# Designing a minibinder for the nonpolar face of a DUF4166 protein

A phenylalanine stands on a loop of this target, a DUF4166 domain-containing protein from Actinomycetes, with a leucine beside it and a tryptophan nearby. The starting design, an 86-residue helical minibinder, lies across that patch. All structures and outcomes here are computed, so any statement about binding is a prediction from a modelled interface rather than a measurement.

Target sequence: MTPVFMQALGSDFDRLHPNLAWRYSIDSTSGVALNGHGMYESVYINSALTPPVIRYYGNRAAMPARTSRMVPFTEEHYCYRDELGRECLAMLRTFEYSNGTKKLNSVKVPASSGIVDFFGDGPELLYPVELSVNSRGDLLMESGPLRWLGKGPKLGMRGLFGAQMRYMEGWDEKNDRFRCDATVRNPVIGEILHFRGWFTTADRLCTLQDIPDEAWTENLIDRES

Starting binder: SEEEIRELAREFREYGLEAFAEHPDWDGDEEFYDVLVGIAAGAQRLFAKQGKKIDEDRLKAAKDAPNFQAHVERVSEVLAEAARQQ

The phenylalanine is target Phe161, and the binder approaches it mainly with helices 3 and 5. Each trial makes a pair of replacements in the best design so far and is compared with that design.

## Helices 3 and 5 across the site

Trial 1 makes p.Leu46Phe and p.Val72Leu, and the modelled interaction gets stronger. Binder Leu46 only grazes the target, whereas the phenylalanine rests against target Ala48 and Ile189. Binder Leu72 keeps the valine's contact with target Phe161 and also reaches Met157. Both larger side chains plausibly bury more nonpolar surface, though their contributions cannot be separated. Both are carried forward.

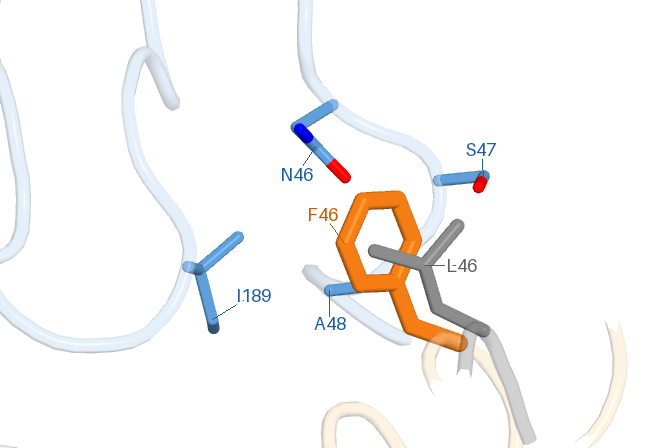
The p.Leu46Phe site beside target Asn46, Ser47, Ala48 and Ile189, with the old side chain in gray, the new one in orange and target residues in blue. Only one of the repeated predictions is pictured each time, with dashes for its possible hydrogen bonds; the text follows the consensus of the predictions, so the two can differ.

Trial 2 tries p.Ile39Tyr with p.Ala83His, and computed binding goes down sharply. Binder Ile39 sits among target Val53, Trp148, Leu160 and Phe161, and the tyrosine trades Trp148 for Leu49. Binder His83 keeps the alanine's contact with target Val188 and adds a hydrogen bond to its backbone. A long, hydroxyl-tipped ring may fit poorly in the greasy space around position 39, but the histidine could share the blame.

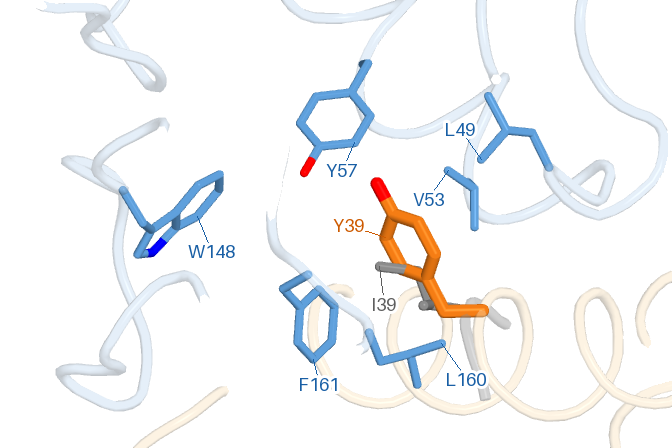
The p.Ile39Tyr site among target Leu49, Val53, Trp148, Leu160 and Phe161.

With p.Glu31Arg and p.Gly42Asn, trial 3 scores far below the best design so far. No reliable binding mode emerges, so only the old contacts offer clues. Binder Glu31 lies against target Tyr56 and forms a salt bridge with Arg60, which an arginine would likely repel. Binder Gly42 skims target Ala48 and Thr50, where an asparagine may lack room.

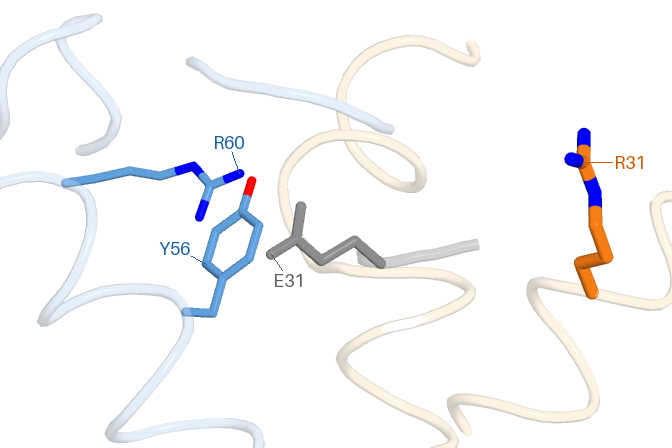
The p.Glu31Arg variant laid onto the earlier design's pose, next to target Tyr56 and Arg60.

## The binder's loop at His23 and positions on the helices

Trial 4 combines p.His23Asp and p.Val75Gln, which together are predicted to weaken binding. Binder position 23 makes no lasting contact with the target as either residue. Binder Val75 touches target Phe161, but the glutamine does not, and binder Ser76 loses that ring too. Putting a polar amide in place of a small hydrophobe is the likelier cost.

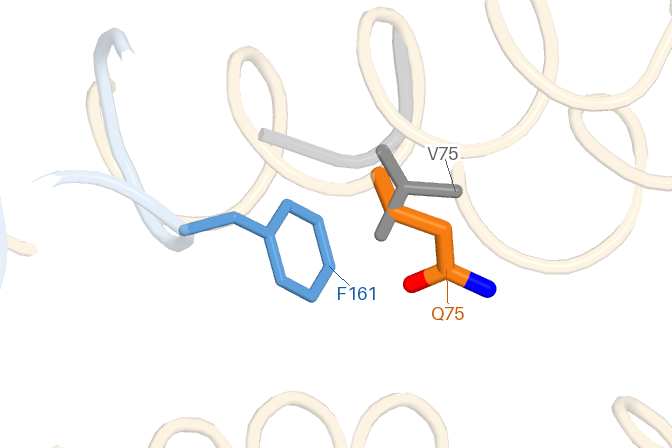
The p.Val75Gln site near target Phe161.

In trial 5, p.His23Asp accompanies p.Ala70Gly, and the variant underperforms in silico. Neither position holds onto the target before or after, so direct contacts do not explain the result. Glycine may loosen helix 5. Elsewhere, binder Phe32 leaves target Lys151 and Gly152, and binder Leu36 leaves target Trp148.

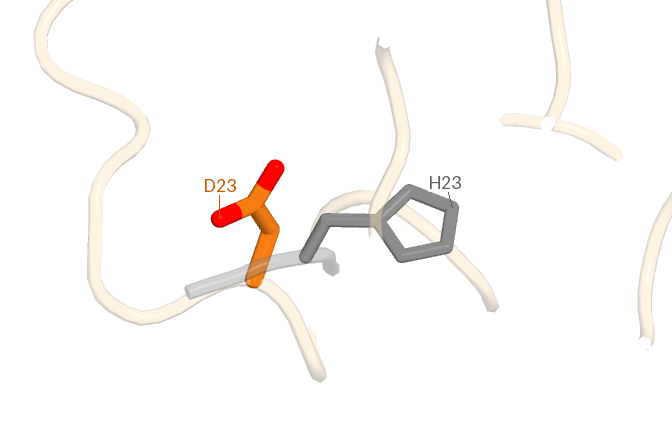
The p.His23Asp site, with no target residue close enough to be drawn.

Trial 6 pairs p.His23Asp with p.Gly38Ala and leaves computed binding about level. Binder Asp23 just brushes target Pro153. The backbone hydrogen bond from binder Gly38 to target Thr50 gives way to faint contact between the alanine and Thr50, Pro52 and Val53. This hints that Asp23 costs little and that its partners mattered more in trials 4 and 5, although it is never tested alone. Neither replacement is kept.

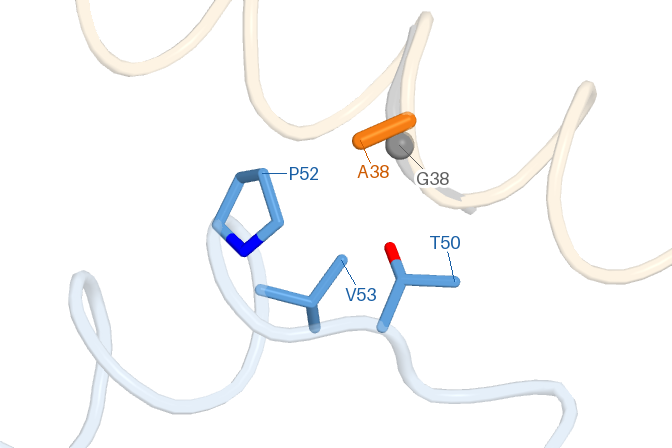
The p.Gly38Ala site facing target Thr50, Pro52 and Val53.

## Along the binding face of helix 3

The modelled interaction gets weaker in trial 7, which makes p.Ser1Ala and p.Val35Glu. The binder's first residue stays clear of the target either way. Binder Glu35 keeps the valine's contact with target Tyr56 and gains a hydrogen bond to Tyr57, while binder Leu36 loses target Trp148. Partly burying a carboxylate among aromatic rings may cost more in lost hydration than the hydrogen bond repays.

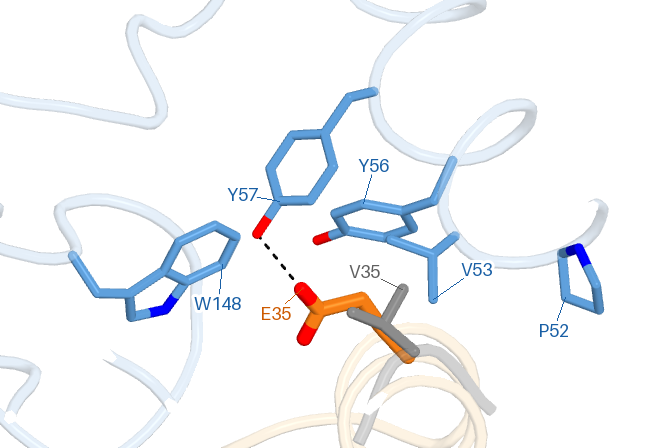
The p.Val35Glu site near target Val53, Tyr56, Tyr57 and Trp148.

Trial 8 introduces p.Phe47Asn and p.Leu72Met and scores about the same as the best design so far. Binder Phe47 had covered target Val188 and Ile189, and binder Leu72 had met target Met157 and Phe161. Neither new residue keeps a stable contact, and the binder docks differently. The tie therefore says little about what these positions tolerate in the original pose, and the variant is set aside.

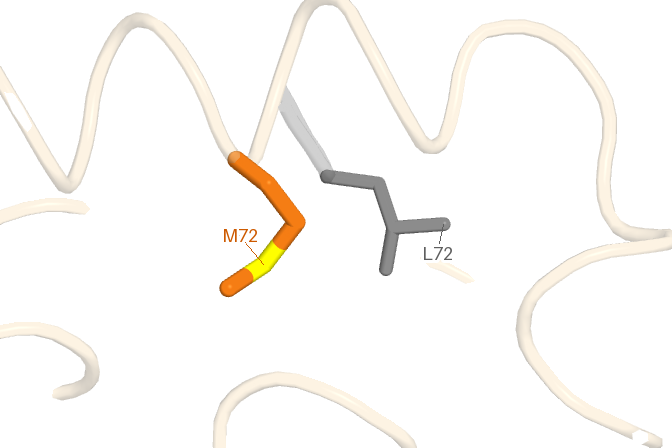
The p.Leu72Met site with the old binder laid onto the new pose, where no target residue is close enough to be drawn.

For trial 9 the replacements are p.Leu36Val and p.Ala40Phe, and computed binding goes down. Shortening binder Leu36 keeps target Phe161 but gives up Trp148. Binder Ala40 hardly reaches target Leu160, while the phenylalanine presses on both Leu160 and Phe161. However, binder Phe32 loses target Lys151 and Gly152, and binder Ala43 loses target Ile189. The valine may be too short, or the ring bulky enough to displace its neighbours.

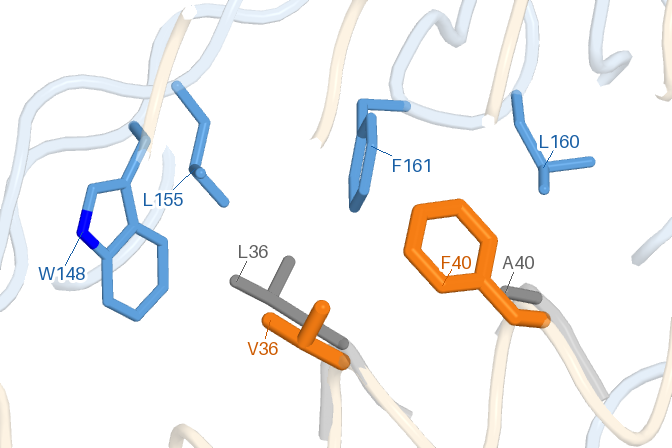
The p.Leu36Val and p.Ala40Phe sites around target Trp148, Leu160 and Phe161.

Trial 10, with p.Ala40Gln and p.Phe46Met, makes no clear difference to predicted binding. Binder Gln40 only skims target Leu160, as the alanine did. Binder Met46 meets the same target Ala48 and Ile189 as the phenylalanine, suggesting that a flexible hydrophobe can stand in for the ring. The best design so far is unchanged.

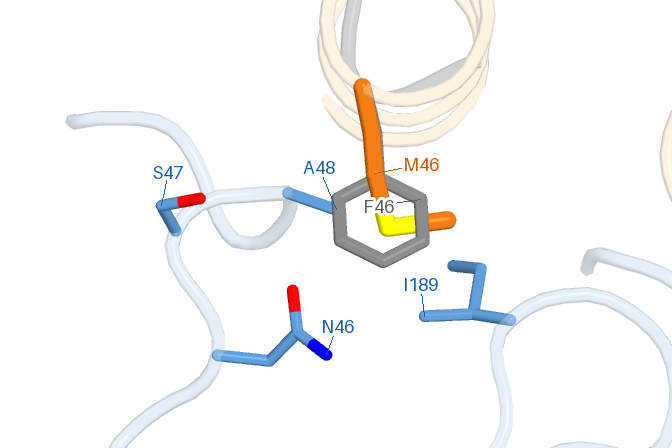
The p.Phe46Met site beside target Asn46, Ser47, Ala48 and Ile189.

Next come p.Ala43Ile and p.Phe46Trp in trial 11, which scores below the best design so far. Binder Ile43 keeps target Leu160 but loses the alanine's contact with Ile189, and binder Trp46 shifts from target Ala48 toward Val188 while keeping Ile189. Binder Leu36 comes off target Phe161, and target Leu160 loses both binder Ile39 and its backbone hydrogen bond with binder Ser76. Enlarging residues a helical turn apart may prop the interface open.

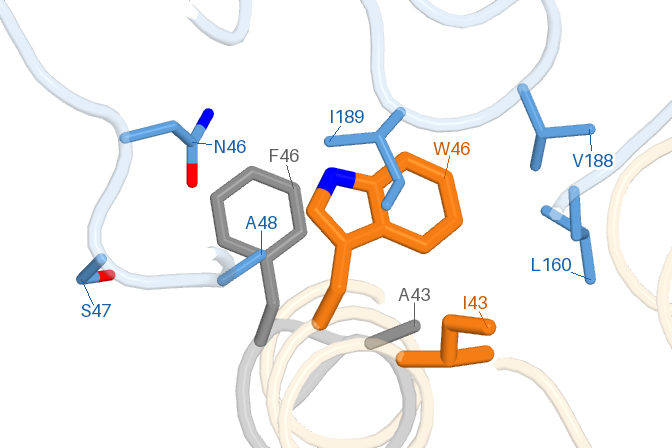
The p.Phe46Trp and p.Ala43Ile sites near target Ala48, Leu160, Val188 and Ile189.

## The flanks at binder positions 69, 46 and 47

Trial 12 makes p.Glu4Asn and p.Gln69Arg, a pair predicted to weaken binding greatly. Binder position 4, in helix 1, has no persistent target contact before or after. Binder Gln69 lies against target Leu155, whereas the arginine loses that contact and sits near target Arg158. Repulsion between the positive charges is a reasonable explanation, though an indirect effect of Asn4 remains possible.

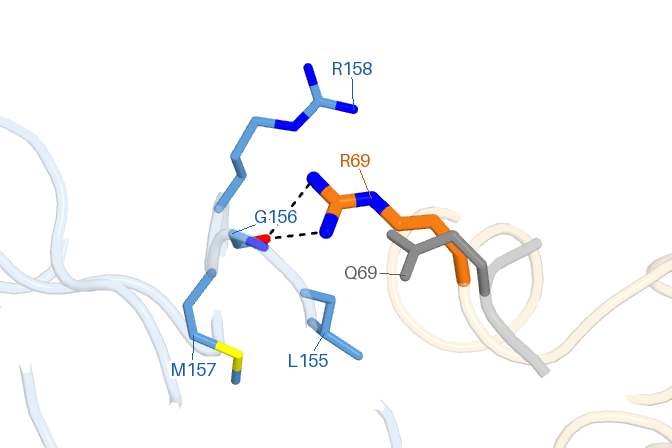
The p.Gln69Arg site along target Leu155, Gly156, Met157 and Arg158.

Trial 13 carries p.Glu4Gln and p.Phe47Glu and underperforms badly in silico. The variant cannot be placed on the target with confidence. Binder Glu4 was not part of the interface, while Phe47 covered target Val188 and Ile189. A charge facing those hydrophobes is the more obvious suspect, particularly since the variant with uncharged Asn47 held level, albeit in another pose.

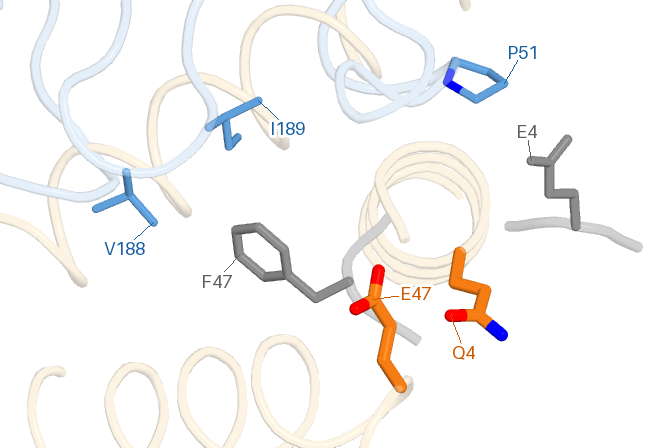
The p.Phe47Glu and p.Glu4Gln variant laid onto the earlier design's pose, with target Pro51, Val188 and Ile189.

Under p.Phe46Ile and p.Phe47Met in trial 14, the modelled interaction gets much weaker. Binder Ile46 keeps only target Ala48, and binder Met47 makes just glancing contact with target Val188. Both positions thus let go of target Ile189, and binder Ala80 also loses target Val188. Staying hydrophobic is apparently not enough, since the side chains also need the reach and shape to cover this patch.

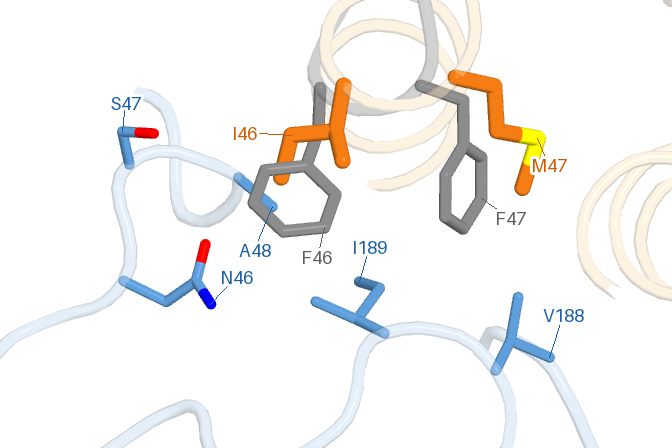
The p.Phe46Ile and p.Phe47Met sites facing target Ala48, Val188 and Ile189.

Trial 15 joins p.Glu4Asn to p.Gln69Pro, and computed binding falls steeply. Binder Asn4 stays away from the target, and binder Pro69 touches target Leu155 just as the glutamine did. Proline lacks the amide hydrogen used in helical hydrogen bonds and may distort helix 5. Binder Phe32 also loses target Lys151 and Gly152, and binder Leu36 loses target Trp148. Because trial 12 shares Asn4, neither loss can be pinned firmly on position 69.

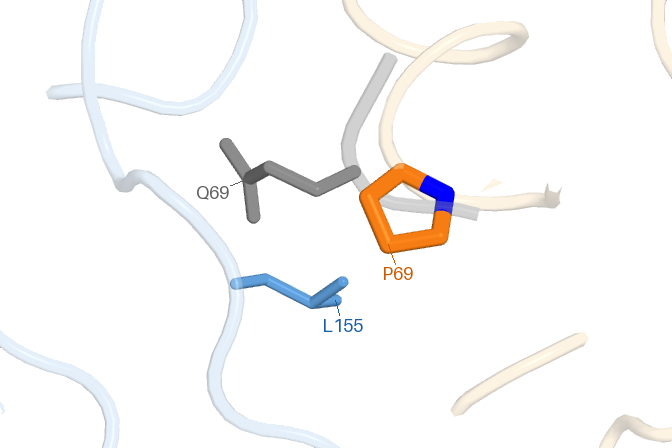
The p.Gln69Pro site next to target Leu155.

## Around target Trp148, Leu160 and Phe161

Trial 16 tests p.Ile39Pro with p.Leu79Ile and scores far below the best design so far. The model settles on no dependable pose. Previously, binder Ile39 touched target Val53, Trp148, Leu160 and Phe161, and binder Leu79 leaned on target Leu160. Proline probably both disrupts helix 3 and removes central packing, though the altered branching at position 79 may contribute.

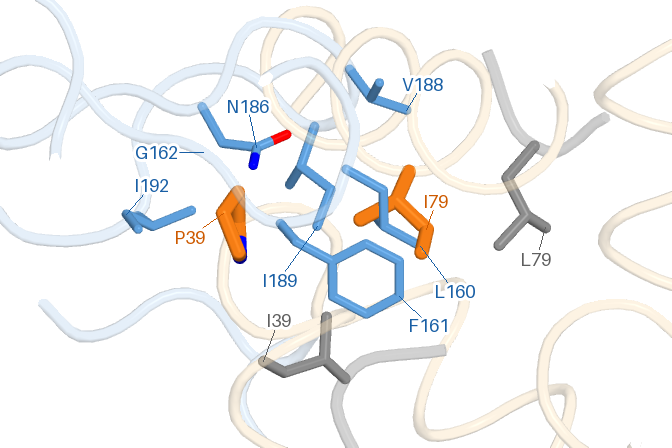
The p.Ile39Pro and p.Leu79Ile variant laid onto the earlier design's pose, near target Leu160, Phe161, Val188 and Ile189.

Trial 17 makes p.Phe32Met and p.Ala40Val, and it outperforms the best design so far in silico. Binder Met32 keeps target Trp148 but exchanges the phenylalanine's contacts with Lys151 and Gly152 for Tyr56. Binder Val40 reaches target Phe161, which the alanine did not. Binder Asp29 gains a salt bridge with target Lys151 and binder Leu36 meets target Pro153, although binder Ala43 and Ala80 lose their nonpolar contacts. A flexible chain between aromatic rings and a modest gain in bulk at position 40 may both improve the fit, but neither is isolated. Both replacements are kept.

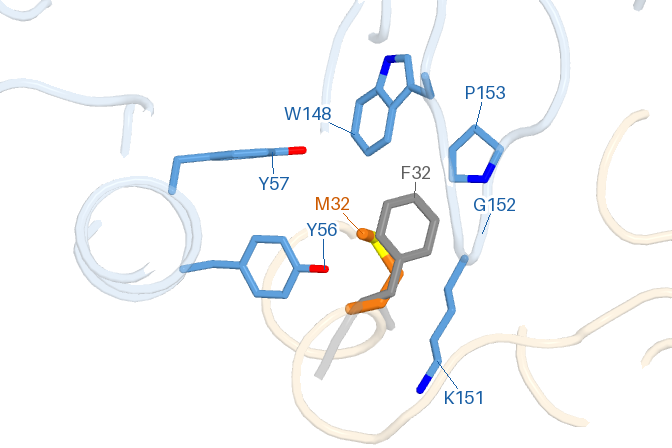
The p.Phe32Met site among target Tyr56, Trp148, Lys151, Gly152 and Pro153.

## The interface as a whole

The best design overall comes from trial 17 and carries p.Phe32Met, p.Ala40Val, p.Leu46Phe and p.Val72Leu. It scores far above the starting design in predicted binding, and its interface is modelled with confidence.

Final binder: SEEEIRELAREFREYGLEAFAEHPDWDGDEEMYDVLVGIVAGAQRFFAKQGKKIDEDRLKAAKDAPNFQAHLERVSEVLAEAARQQ

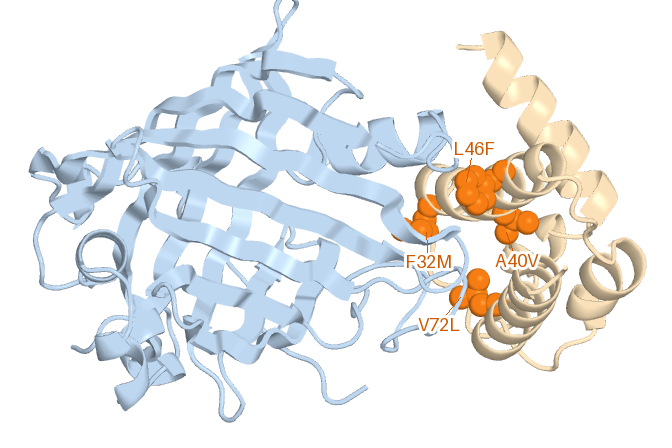
The final complex, with the target in pale blue, the binder in pale orange and the side chains that differ from the start as orange spheres.

The predictions favor medium-sized hydrophobes over target Trp148, Leu160 and Phe161, supplied by binder Leu36, Ile39, Val40, Leu72 and Leu79. Binder Met32 and Val35 provide nonpolar cover for target Tyr56. Around target Ala48, Val188 and Ile189, the models favor phenylalanines at binder positions 46 and 47, with methionine apparently tolerated at 46.

Polar groups are favored mostly at the rim, where binder Glu31, Asp29 and Asp27 pair with target Arg60, Lys151 and Lys154, respectively. Small binder residues also anchor the helices through hydrogen bonds, from the Gly38 backbone to target Thr50 and from Ser76 to the backbone of target Leu160.

Because every replacement came with a partner, the warnings are inferences. The predictions disfavor positive charge near target Arg60 or Arg158, acids at binder positions 35 and 47, a polar residue at 75, extra bulk at 39 or at 43 and 46 together, and proline in either binding helix.